The target was dihydropteroate synthase, an enzyme of folate synthesis: MSCDGTSTRSSTRPASAHCSAASESSPPWRRRREASLPGGSVQPVFKLMGIVNVTPDSFSDGGTFDSSGAAIAHAQGLIAEGAQIVDVGGESTRPGAEPVGVDAELRRVLPVIEAIDGAQISIDTMKLEVARAAVGAGATLVNDVTAFRHDPGMAAFVAEHDLDCCLMHMLGEPRTMQADPRYEDVVSDVKAFLHDRLAFAVREGVKEERILLDPGFGFGKTLEHNLELLRRIGELTALGRPVVVGVSRKSFIGRITGRDVASRAVGTAAANVLAYERGARVFRVHDVAVTGDALAIANATLPPLCSHPTTTPTTTRRT

The starting design was a minibinder of 64 residues: MRKLTKKERQNLRVFKAFLAMYKEDGGRMTRKPEGVRDWLKRRSSPEFFADLERRFAEFVEKNR

Structure prediction before any mutation:
Amino acid sequence: MSCDGTSTRSSTRPASAHCSAASESSPPWRRRREASLPGGSVQPVFKLMGIVNVTPDSFSDGGTFDSSGAAIAHAQGLIAEGAQIVDVGGESTRPGAEPVGVDAELRRVLPVIEAIDGAQISIDTMKLEVARAAVGAGATLVNDVTAFRHDPGMAAFVAEHDLDCCLMHMLGEPRTMQADPRYEDVVSDVKAFLHDRLAFAVREGVKEERILLDPGFGFGKTLEHNLELLRRIGELTALGRPVVVGVSRKSFIGRITGRDVASRAVGTAAANVLAYERGARVFRVHDVAVTGDALAIANATLPPLCSHPTTTPTTTRRT
Amino acid sequence: MRKLTKKERQNLRVFKAFLAMYKEDGGRMTRKPEGVRDWLKRRSSPEFFADLERRFAEFVEKNR
């Protein structure tokens, strides 16, 4: 007879997706009203992490484009579309990307981080010096594609400042990782890696409930590896932490659909729905509105049996 | 013509970048104009914001 109230204590339940929707009635600016779900409550069972890649400023007398200004406008647009997290990066981690120095990375990300409001700000960096400055500017999540391997001091920094973090699997290095990646069983190998990095972060003092885990789609993986990870992504939830899915616009989607990068929103949404149904809960995407709508449909079809609040304990991970 | 503050210069740069993005997108944006508008409103004096709104309305009409 008694309702189990323990579920509300173990989750960091964000306030509903209510950013203040109060906007002026100017006709040129589109407005949107959110509808409540039946029963009068809004329960986001997934989070959208909007991607903001800050490109170098175009320094041209004839140019009208400002990379910092564009990134800020883009970020605020993603927030209005429903992003709860905005992931700001100033250095590409794609295969073959050129390295970026600390000073250049900081010049790209800091003005953007300082200006954004209305969502949690994640800094996408493996460099401790960049993370430290970004946190000073307002970031509260460190998204480290090397899972604290590039600078082992990153874990202690995250712990010291009581920050959230995302730890990603990557086989090898960004410049060479796609040449010939090999695994015994990609899902088991990724799971073992993430288990090790989770344990390391906790040993360094990072609170386990602040850690997100990312299998690193497209980071040292063939098409077949990415498909197997997507098929079996539910196995990663056994690690006891939310799984982050970063499939947005990636080349393996284009290899399946035949569409170029600008036309991959539907394929991205489909992959994210499949991952969501298999237990993933955080979605790193370029197309926030499209993915948000797709996941809202998927969420509306969840079986009532998943209404029990303690499906994944945040504080108990056995080694 | 008065000098813009540092914050007003940033707000104007964001506004101009948004206009370029809006034009390039061809009107397919769903909620992004509202997000940028609300951000500019929170950071601007009423007079400065009213000027941006007028400029946006003119831009939209010109690019109809």
């Amino acid at each position: 007879m008694s309702c189990d109230g323990t579920s509300t204590r173990s989750s960091t339940r964000p306030a509903s997706a209510h950013c203040s929707a109060a906007s002026e009635s100017s006709p040129p600016w589109r407005r949107r009203r959110e509808a409540s779900l039946p029963g009068g409550s809004v329960q986001p069972v997934f989070k959208l992490m909007g991607i903001v890649n800050v490109t170098p400023d175009s320094f041209s007398d004839g140019g009208t484009f400002d990379s910092s200004g564009a990134a800020i406008a883009h970020a605020q647009g993603l927030i209005a579309e429903g992003a709860q997290i905005v992931d700001v990066g100033g250095e590409s981690t794609r295969p073959g990307a050129e390295p970026v120095g600390v000073d250049a990375e900081l010049r790209r990300v800091l003005p953007v981080i300082e200006a954004i409001d209305g969502a949690q700000i994640s800094i996408d960096t493996m460099k401790l010096e960049v993370a430290r400055a970004a946190v000073g500017a307002g970031a509260t999540l460190v998204n480290d594609v090397t899972a604290f391997r590039h600078d082992p001091g990153m874990a202690a920094f995250v712990a010291e400042h009581d920050l959230d973090c995302c730890l990603m699997h990557m086989l090898g290095e960004p410049r060479t990782m796609q040449a010939d990646p090999r695994y015994e069983d990609v899902v088991s190998d990724v799971k073992a890696f993430l288990h090790d990095r989770l344990a390391f972060a906790v040993r360094e003092g990072v609170k386990e409930e602040r850690i997100l885990l990312d299998p690193g789609f497209g980071f040292g993986k063939t098409l077949e590896h990415n498909l197997e990870l997507l098929r079996r992504i539910g196995e990663l939830t056994a690690l006891g932490r939310p799984v982050v899915v970063g499939v947005s616009r990636k080349s393996f989607i284009g290899r399946i659909t035949g569409r170029d990068v600008a036309s991959r929103a539907v394929g991205t949404a489909a992959a994210n729905v499949l991952a969501y149904e298999r237990g993933a809960r955080v979605f790193r995407v370029h197309d926030v509105a499209v993915t948000g709508d797709a996941l809202a449909i998927a969420n509306a079809t969840l079986p009532p049996l998943c209404s029990h609040p303690t499906t994944t304990p945040t504080t108990t991970r056995r080694t | 013509m008065r000098k813009l503050t540092k914050k007003e210069r940033q707000n104007l740069r964001v506004f101009k970048a948004f206009l370029a993005m809006y034009k390039e997108d061809g009107g397919r944006m769903t909620r992004k104009p509202e997000g940028v508008r609300d951000w500019l409103k929170r950071r601007s004096s009423p007079e400065f914001f009213a000027d941006l709104e007028r400029r946006f309305a003119e831009f939209v009409e010109k690019n109809r």

The site centred on a target helix running from Ser68 to Glu81. Its exposed face mixed very small residues (Gly69, Ala70, Ala73, Gly77) with the larger Ile72 and Gln76, while Ala115 and the acidic Asp66, Glu81 and Asp117 lay around the edges. The binder met this surface with two helices, the first contributing Arg13, Val14, Ala17 and Met21, and the second Arg31, Lys32, Val36, Trp39 and Arg42. All structures and binding outcomes described here were computed, not measured. Every swap was made in the binder, on the running best at the time.

The first mutant, Trp39Leu, was expected to be a much stronger binder than the starting design and became the running best. The tryptophan had lain against the target's Ile72, Gln76 and Ala115, with a hydrogen bond to the Ala115 backbone. Leucine kept only Gln76, but the binder shifted so that its Gln10 reached Ile72 and its Arg43 reached Ala115, while its Val14 and Ala17 gave up some packing. Removing the bulky ring may have let the helices settle into a better overall fit.

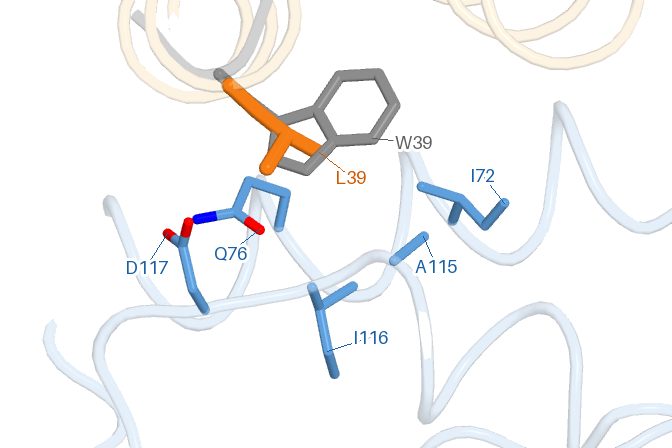
Trp39Leu, with the old side chain in gray, the new one in orange, and target residues including Ile72, Gln76 and Ala115 in blue. Each close-up shows one of several predicted models, with close polar atoms joined by dashes; the text counts only contacts that most of the models share.

Adding Pro33Thr gave what was expected to be a stronger binder, and the swap was kept. Neither residue made a lasting contact with the target, although the binder's Ala17 regained its contact with target Ala70. Proline restricts the backbone and lacks an amide hydrogen, so the benefit may have come indirectly, through the shape of the second helix.

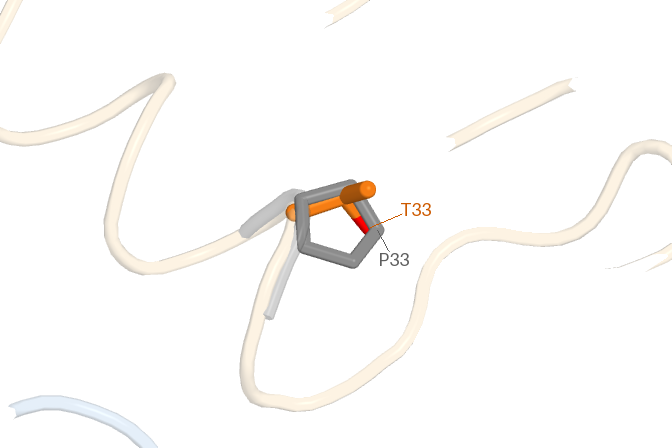
Pro33Thr, with no target residue near enough to be drawn.

With Arg13Lys and Arg31Trp together, the design was expected to be a much weaker binder than the running best. Arg13 had formed a salt bridge with target Asp66, whereas lysine only grazed Gly69. Arg31 had brushed the target's Ala80, Glu81 and Ala289, and tryptophan brushed Ala80 alone. The binder also moved, and the loss could not be assigned to either swap.

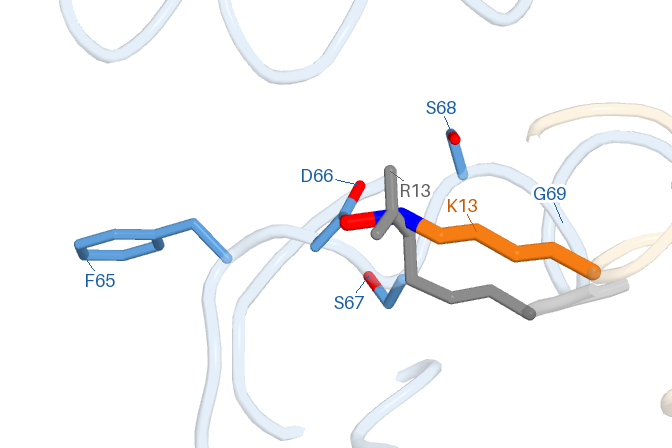
Arg13Lys beside the target stretch from Phe65 to Gly69.

Arg31Met left the expected binding about where it was and was not kept. Methionine rested more fully on the target's Ala80 and Glu81 than arginine had, but closer packing at this edge apparently added little.

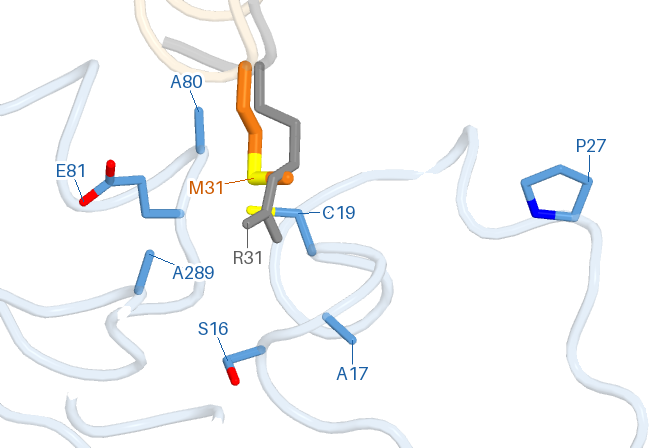
Arg31Met with target residues including Ala80, Glu81 and Ala289.

A mutant combining Arg31Asn and Leu39Arg was expected to be a far weaker binder. Asparagine scarcely reached target Ala80. Arginine at 39 lay against the target's Ile72 and Gln76 and hydrogen-bonded to the Ala115 backbone, much as tryptophan had. The binder shifted, and its Arg43 gained a hydrogen bond to the backbone of target Glu114 and a salt bridge with Asp117. A long side chain at 39 may have undone the fit that leucine allowed, despite these new contacts, though that swap was not tested alone.

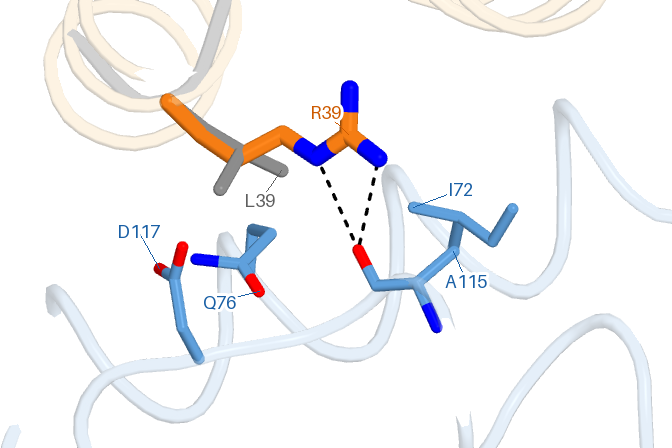
Leu39Arg, with the old binder laid onto the new pose, near target Ile72, Gln76, Ala115 and Asp117.

Val36His was expected to make a much weaker binder. Valine had sat on target Ala73, in the middle of the site, and with histidine there the binder could not be placed reliably. A surface of alanine and glycine lets helices approach closely, probably leaving no room for a larger, polar ring.

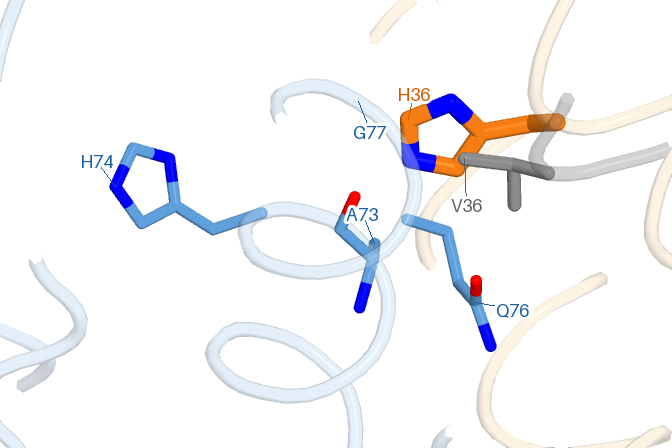
Val36His with target Ala73, His74, Gln76 and Gly77.

The Lys6Arg mutant was expected to bind about as well as the running best, which stayed in place. This swap in the first helix preserved the positive charge, and neither side chain held a steady contact with the target.

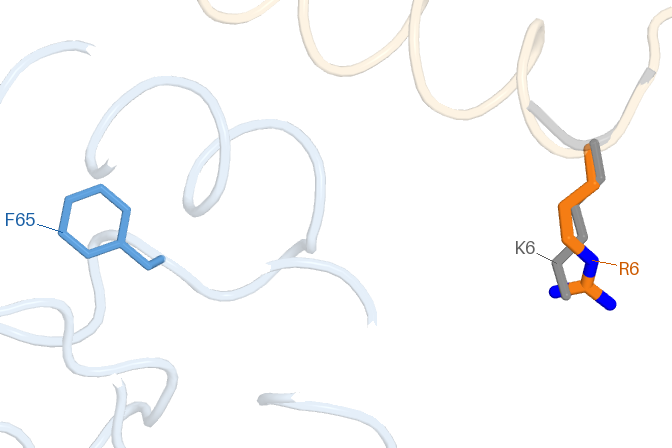
Lys6Arg with target Phe65.

Arg31Gln made no appreciable difference to predicted binding and was set aside. Glutamine lightly touched the target's Ala80 and Glu81. Together with the methionine result, this suggested that position 31 did not need a positive charge, even beside an acidic residue.

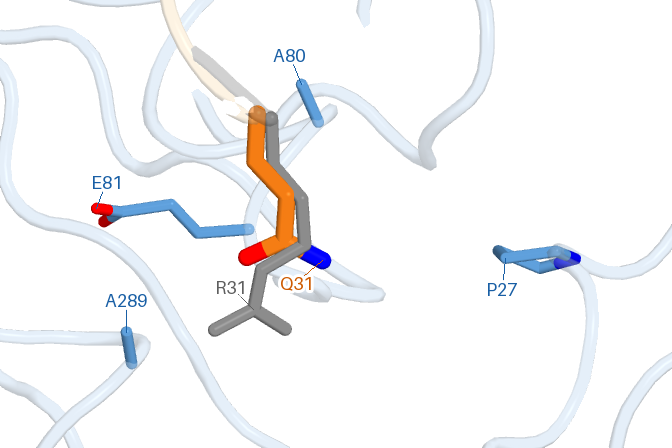
Arg31Gln with target Pro27, Ala80, Glu81 and Ala289.

After Arg13Glu, the design was expected to be neither a stronger nor a weaker binder, so arginine stayed. The salt bridge to target Asp66 disappeared, but glutamate packed against and hydrogen-bonded to target Ser67, and the binder's Gln10 gained a hydrogen bond to target Ser68. These new polar contacts may have made up for the lost charge pair.

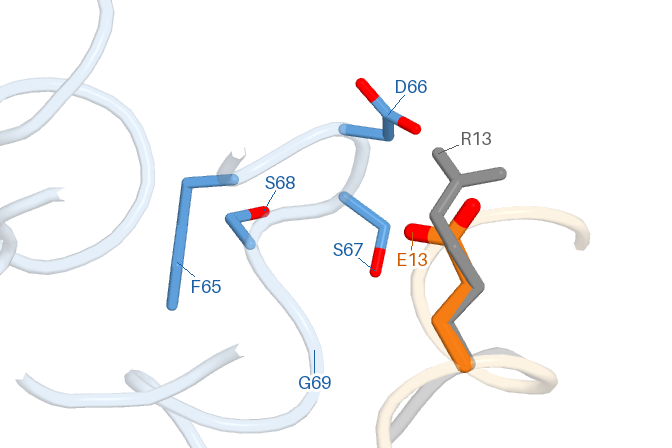
Arg13Glu with target residues including Asp66, Ser67 and Ser68.

Ala17Tyr yielded a mutant expected to be a weaker binder. Alanine had rested on target Ala70. Tyrosine covered both Gly69 and Ala70, and the binder's Val14 picked up target Ala73. The contacts did not explain the decline, although a rigid ring may be awkward against so flat a surface.

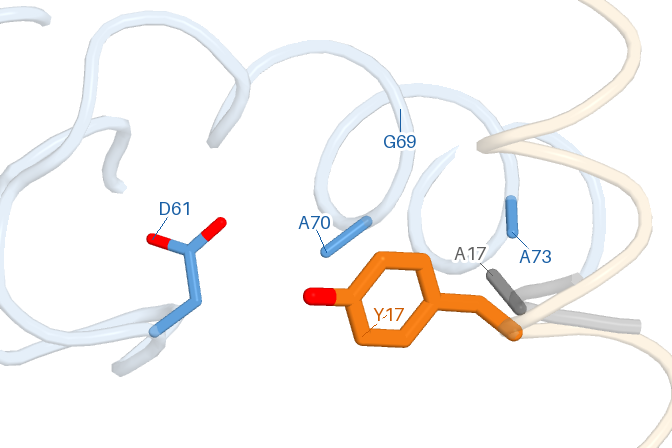
Ala17Tyr with target Asp61, Gly69, Ala70 and Ala73.

The pair Arg13Pro and Val36Ile was also expected to give a weaker binder. Proline lost the salt bridge to target Asp66 and only skimmed Gly69, while the binder's Gln10 came away from target Ile72. Isoleucine kept valine's contact with target Ala73. Proline could have disturbed the first helix, but a cost from the extra bulk at 36 could not be excluded.

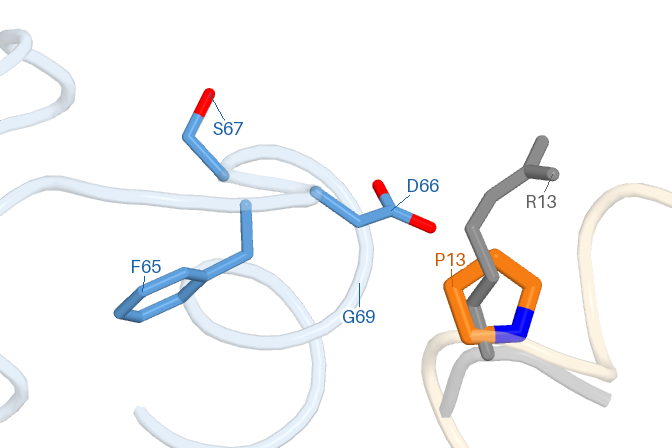
Arg13Pro with target Phe65, Asp66, Ser67 and Gly69.

Carrying Gly35Ile, the next mutant was expected to be a much weaker binder. Glycine had just touched the target's Gln76 and Ala80, and no dependable bound arrangement emerged with isoleucine. A branched side chain here probably wedged the second helix away from the target.

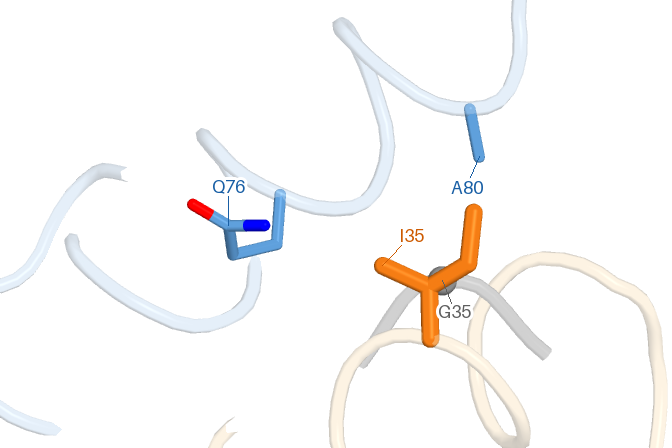
Gly35Ile with target Gln76 and Ala80.

Gln10Leu and Lys32Arg together were expected to make a stronger binder, and both joined the running best. Leucine kept glutamine's contact with target Ile72 and added Ser68, while arginine lay along the target's Gly77 and Glu81 as lysine had. A nonpolar partner suits isoleucine, and arginine suits an acidic neighbourhood, so either swap or both could have helped.

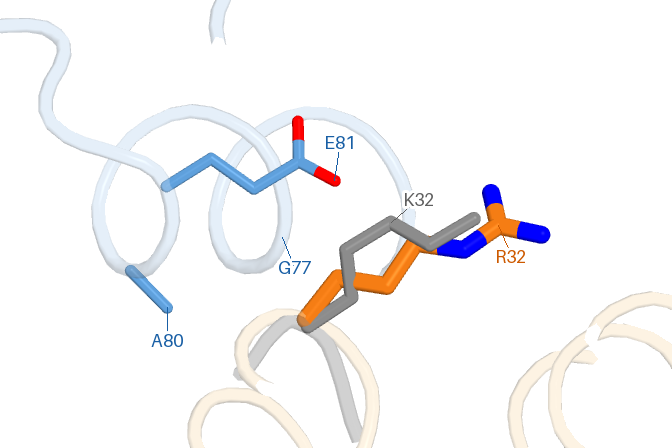
Lys32Arg with target Gly77, Ala80 and Glu81.

Against this new running best, the mutant with Val14Phe and Arg42Gln was expected to be a far weaker binder. Valine had fitted against the target's Gly69 and Ile72, whereas phenylalanine lay on Ile72 and Ala73, and the binder's Val36 gained target Gln76. At 42, the salt bridge to target Asp117 became a hydrogen bond. Crowding at 14 and loss of charge at 42 were both plausible causes.

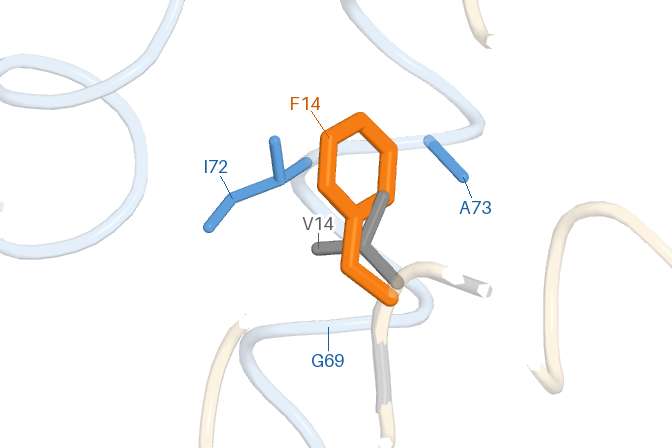
Val14Phe with target Gly69, Ile72 and Ala73.

Leu10Trp with Arg32Leu was expected to produce a much weaker binder. The old residues had met the target's Ser68 and Ile72 at one end of the site and Gly77 and Glu81 at the other. The mutant's placement was too uncertain to read new contacts from. Tryptophan may have been too large, or leucine a poor neighbour for Glu81.

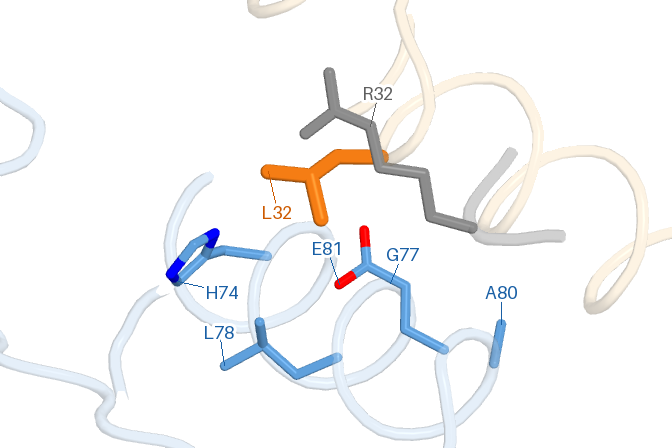
Arg32Leu with target residues including His74, Gly77 and Glu81.

Predicted binding was essentially unchanged by Ala17Arg, which was not carried forward. Arginine kept the contact with target Ala70 and extended to Ala73. Size alone was therefore unlikely to explain the tyrosine result, and a flexible chain may adapt here where a ring cannot.

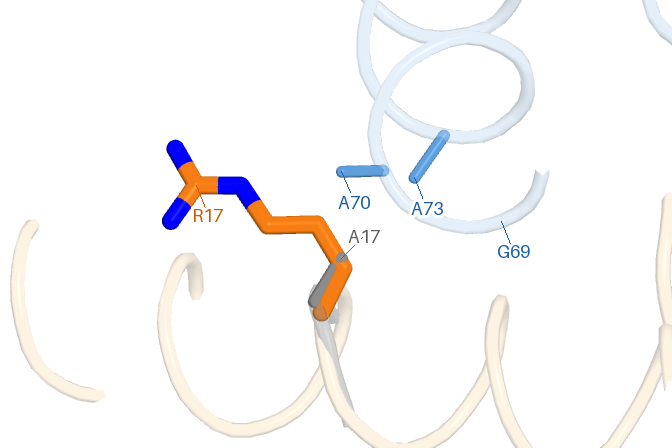
Ala17Arg with target Gly69, Ala70 and Ala73.

The mutant bearing Val14Gly and Val36Arg was expected to be a much weaker binder. The two valines had covered the target's Gly69, Ile72 and Ala73, and without them the binder had no well-defined position. Glycine removes packing and tends to loosen a helix, while arginine brings bulk and charge to the spot where histidine had fared poorly. Either might have been enough.

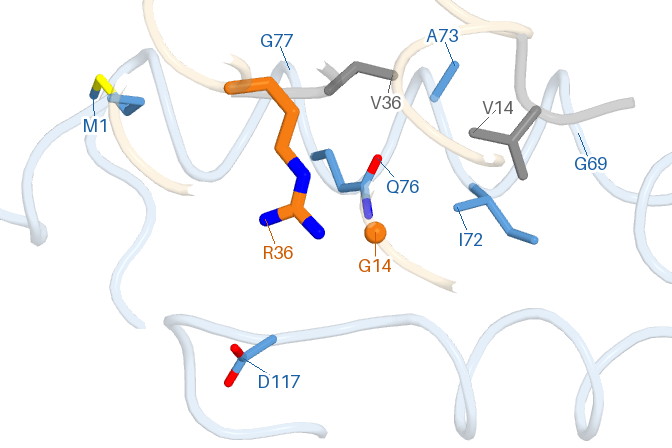
Val36Arg and Val14Gly with target residues including Gly69, Ile72, Ala73 and Gln76.

The best design overall carried Gln10Leu, Lys32Arg, Pro33Thr and Trp39Leu, and was expected to be a much stronger binder than the start: MRKLTKKERLNLRVFKAFLAMYKEDGGRMTRRTEGVRDLLKRRSSPEFFADLERRFAEFVEKNR

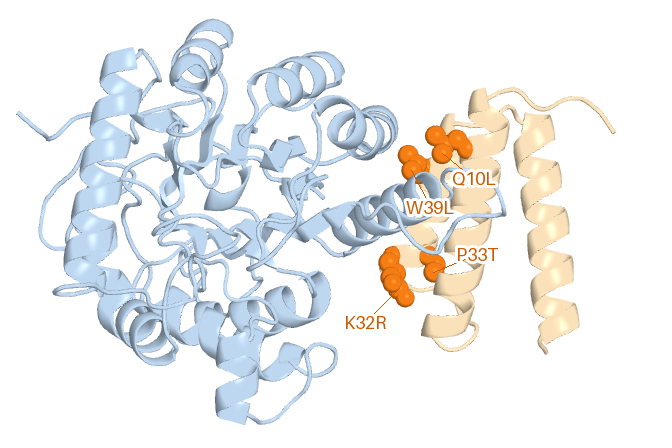
The whole final complex, with the target in pale blue, the binder in pale orange, and side chains that differ from the start as orange spheres.

The predictions favored a binder with compact nonpolar side chains along the target helix: Leu10 on the target's Ser68 and Ile72, Val14 on Gly69 and Ile72, Val36 on Ala73, and Leu39 on Gln76. The binder's Ala17 and Met21 completed this patch, and Gly35 seemed to allow a close approach. Around the rim, the favored design used long, basic side chains, with Arg32 by target Glu81, Arg42 paired with target Asp117 and Arg43 on target Ala115, although their separate contributions were not established. Binder positions 13 and 31 tolerated some changes of charge, and threonine was preferred to proline at 33.

The predictions disfavored bulk where the binder lay close to the target, most clearly tryptophan at 39, histidine at 36 and isoleucine at 35, and to a lesser degree tyrosine at 17. Paired swaps also cast doubt on large rings at 10 and 14, proline at 13, glycine at 14 and arginine at 36 or 39. Across these mutants, a snug fit at the centre appeared to matter more for predicted binding than added contacts.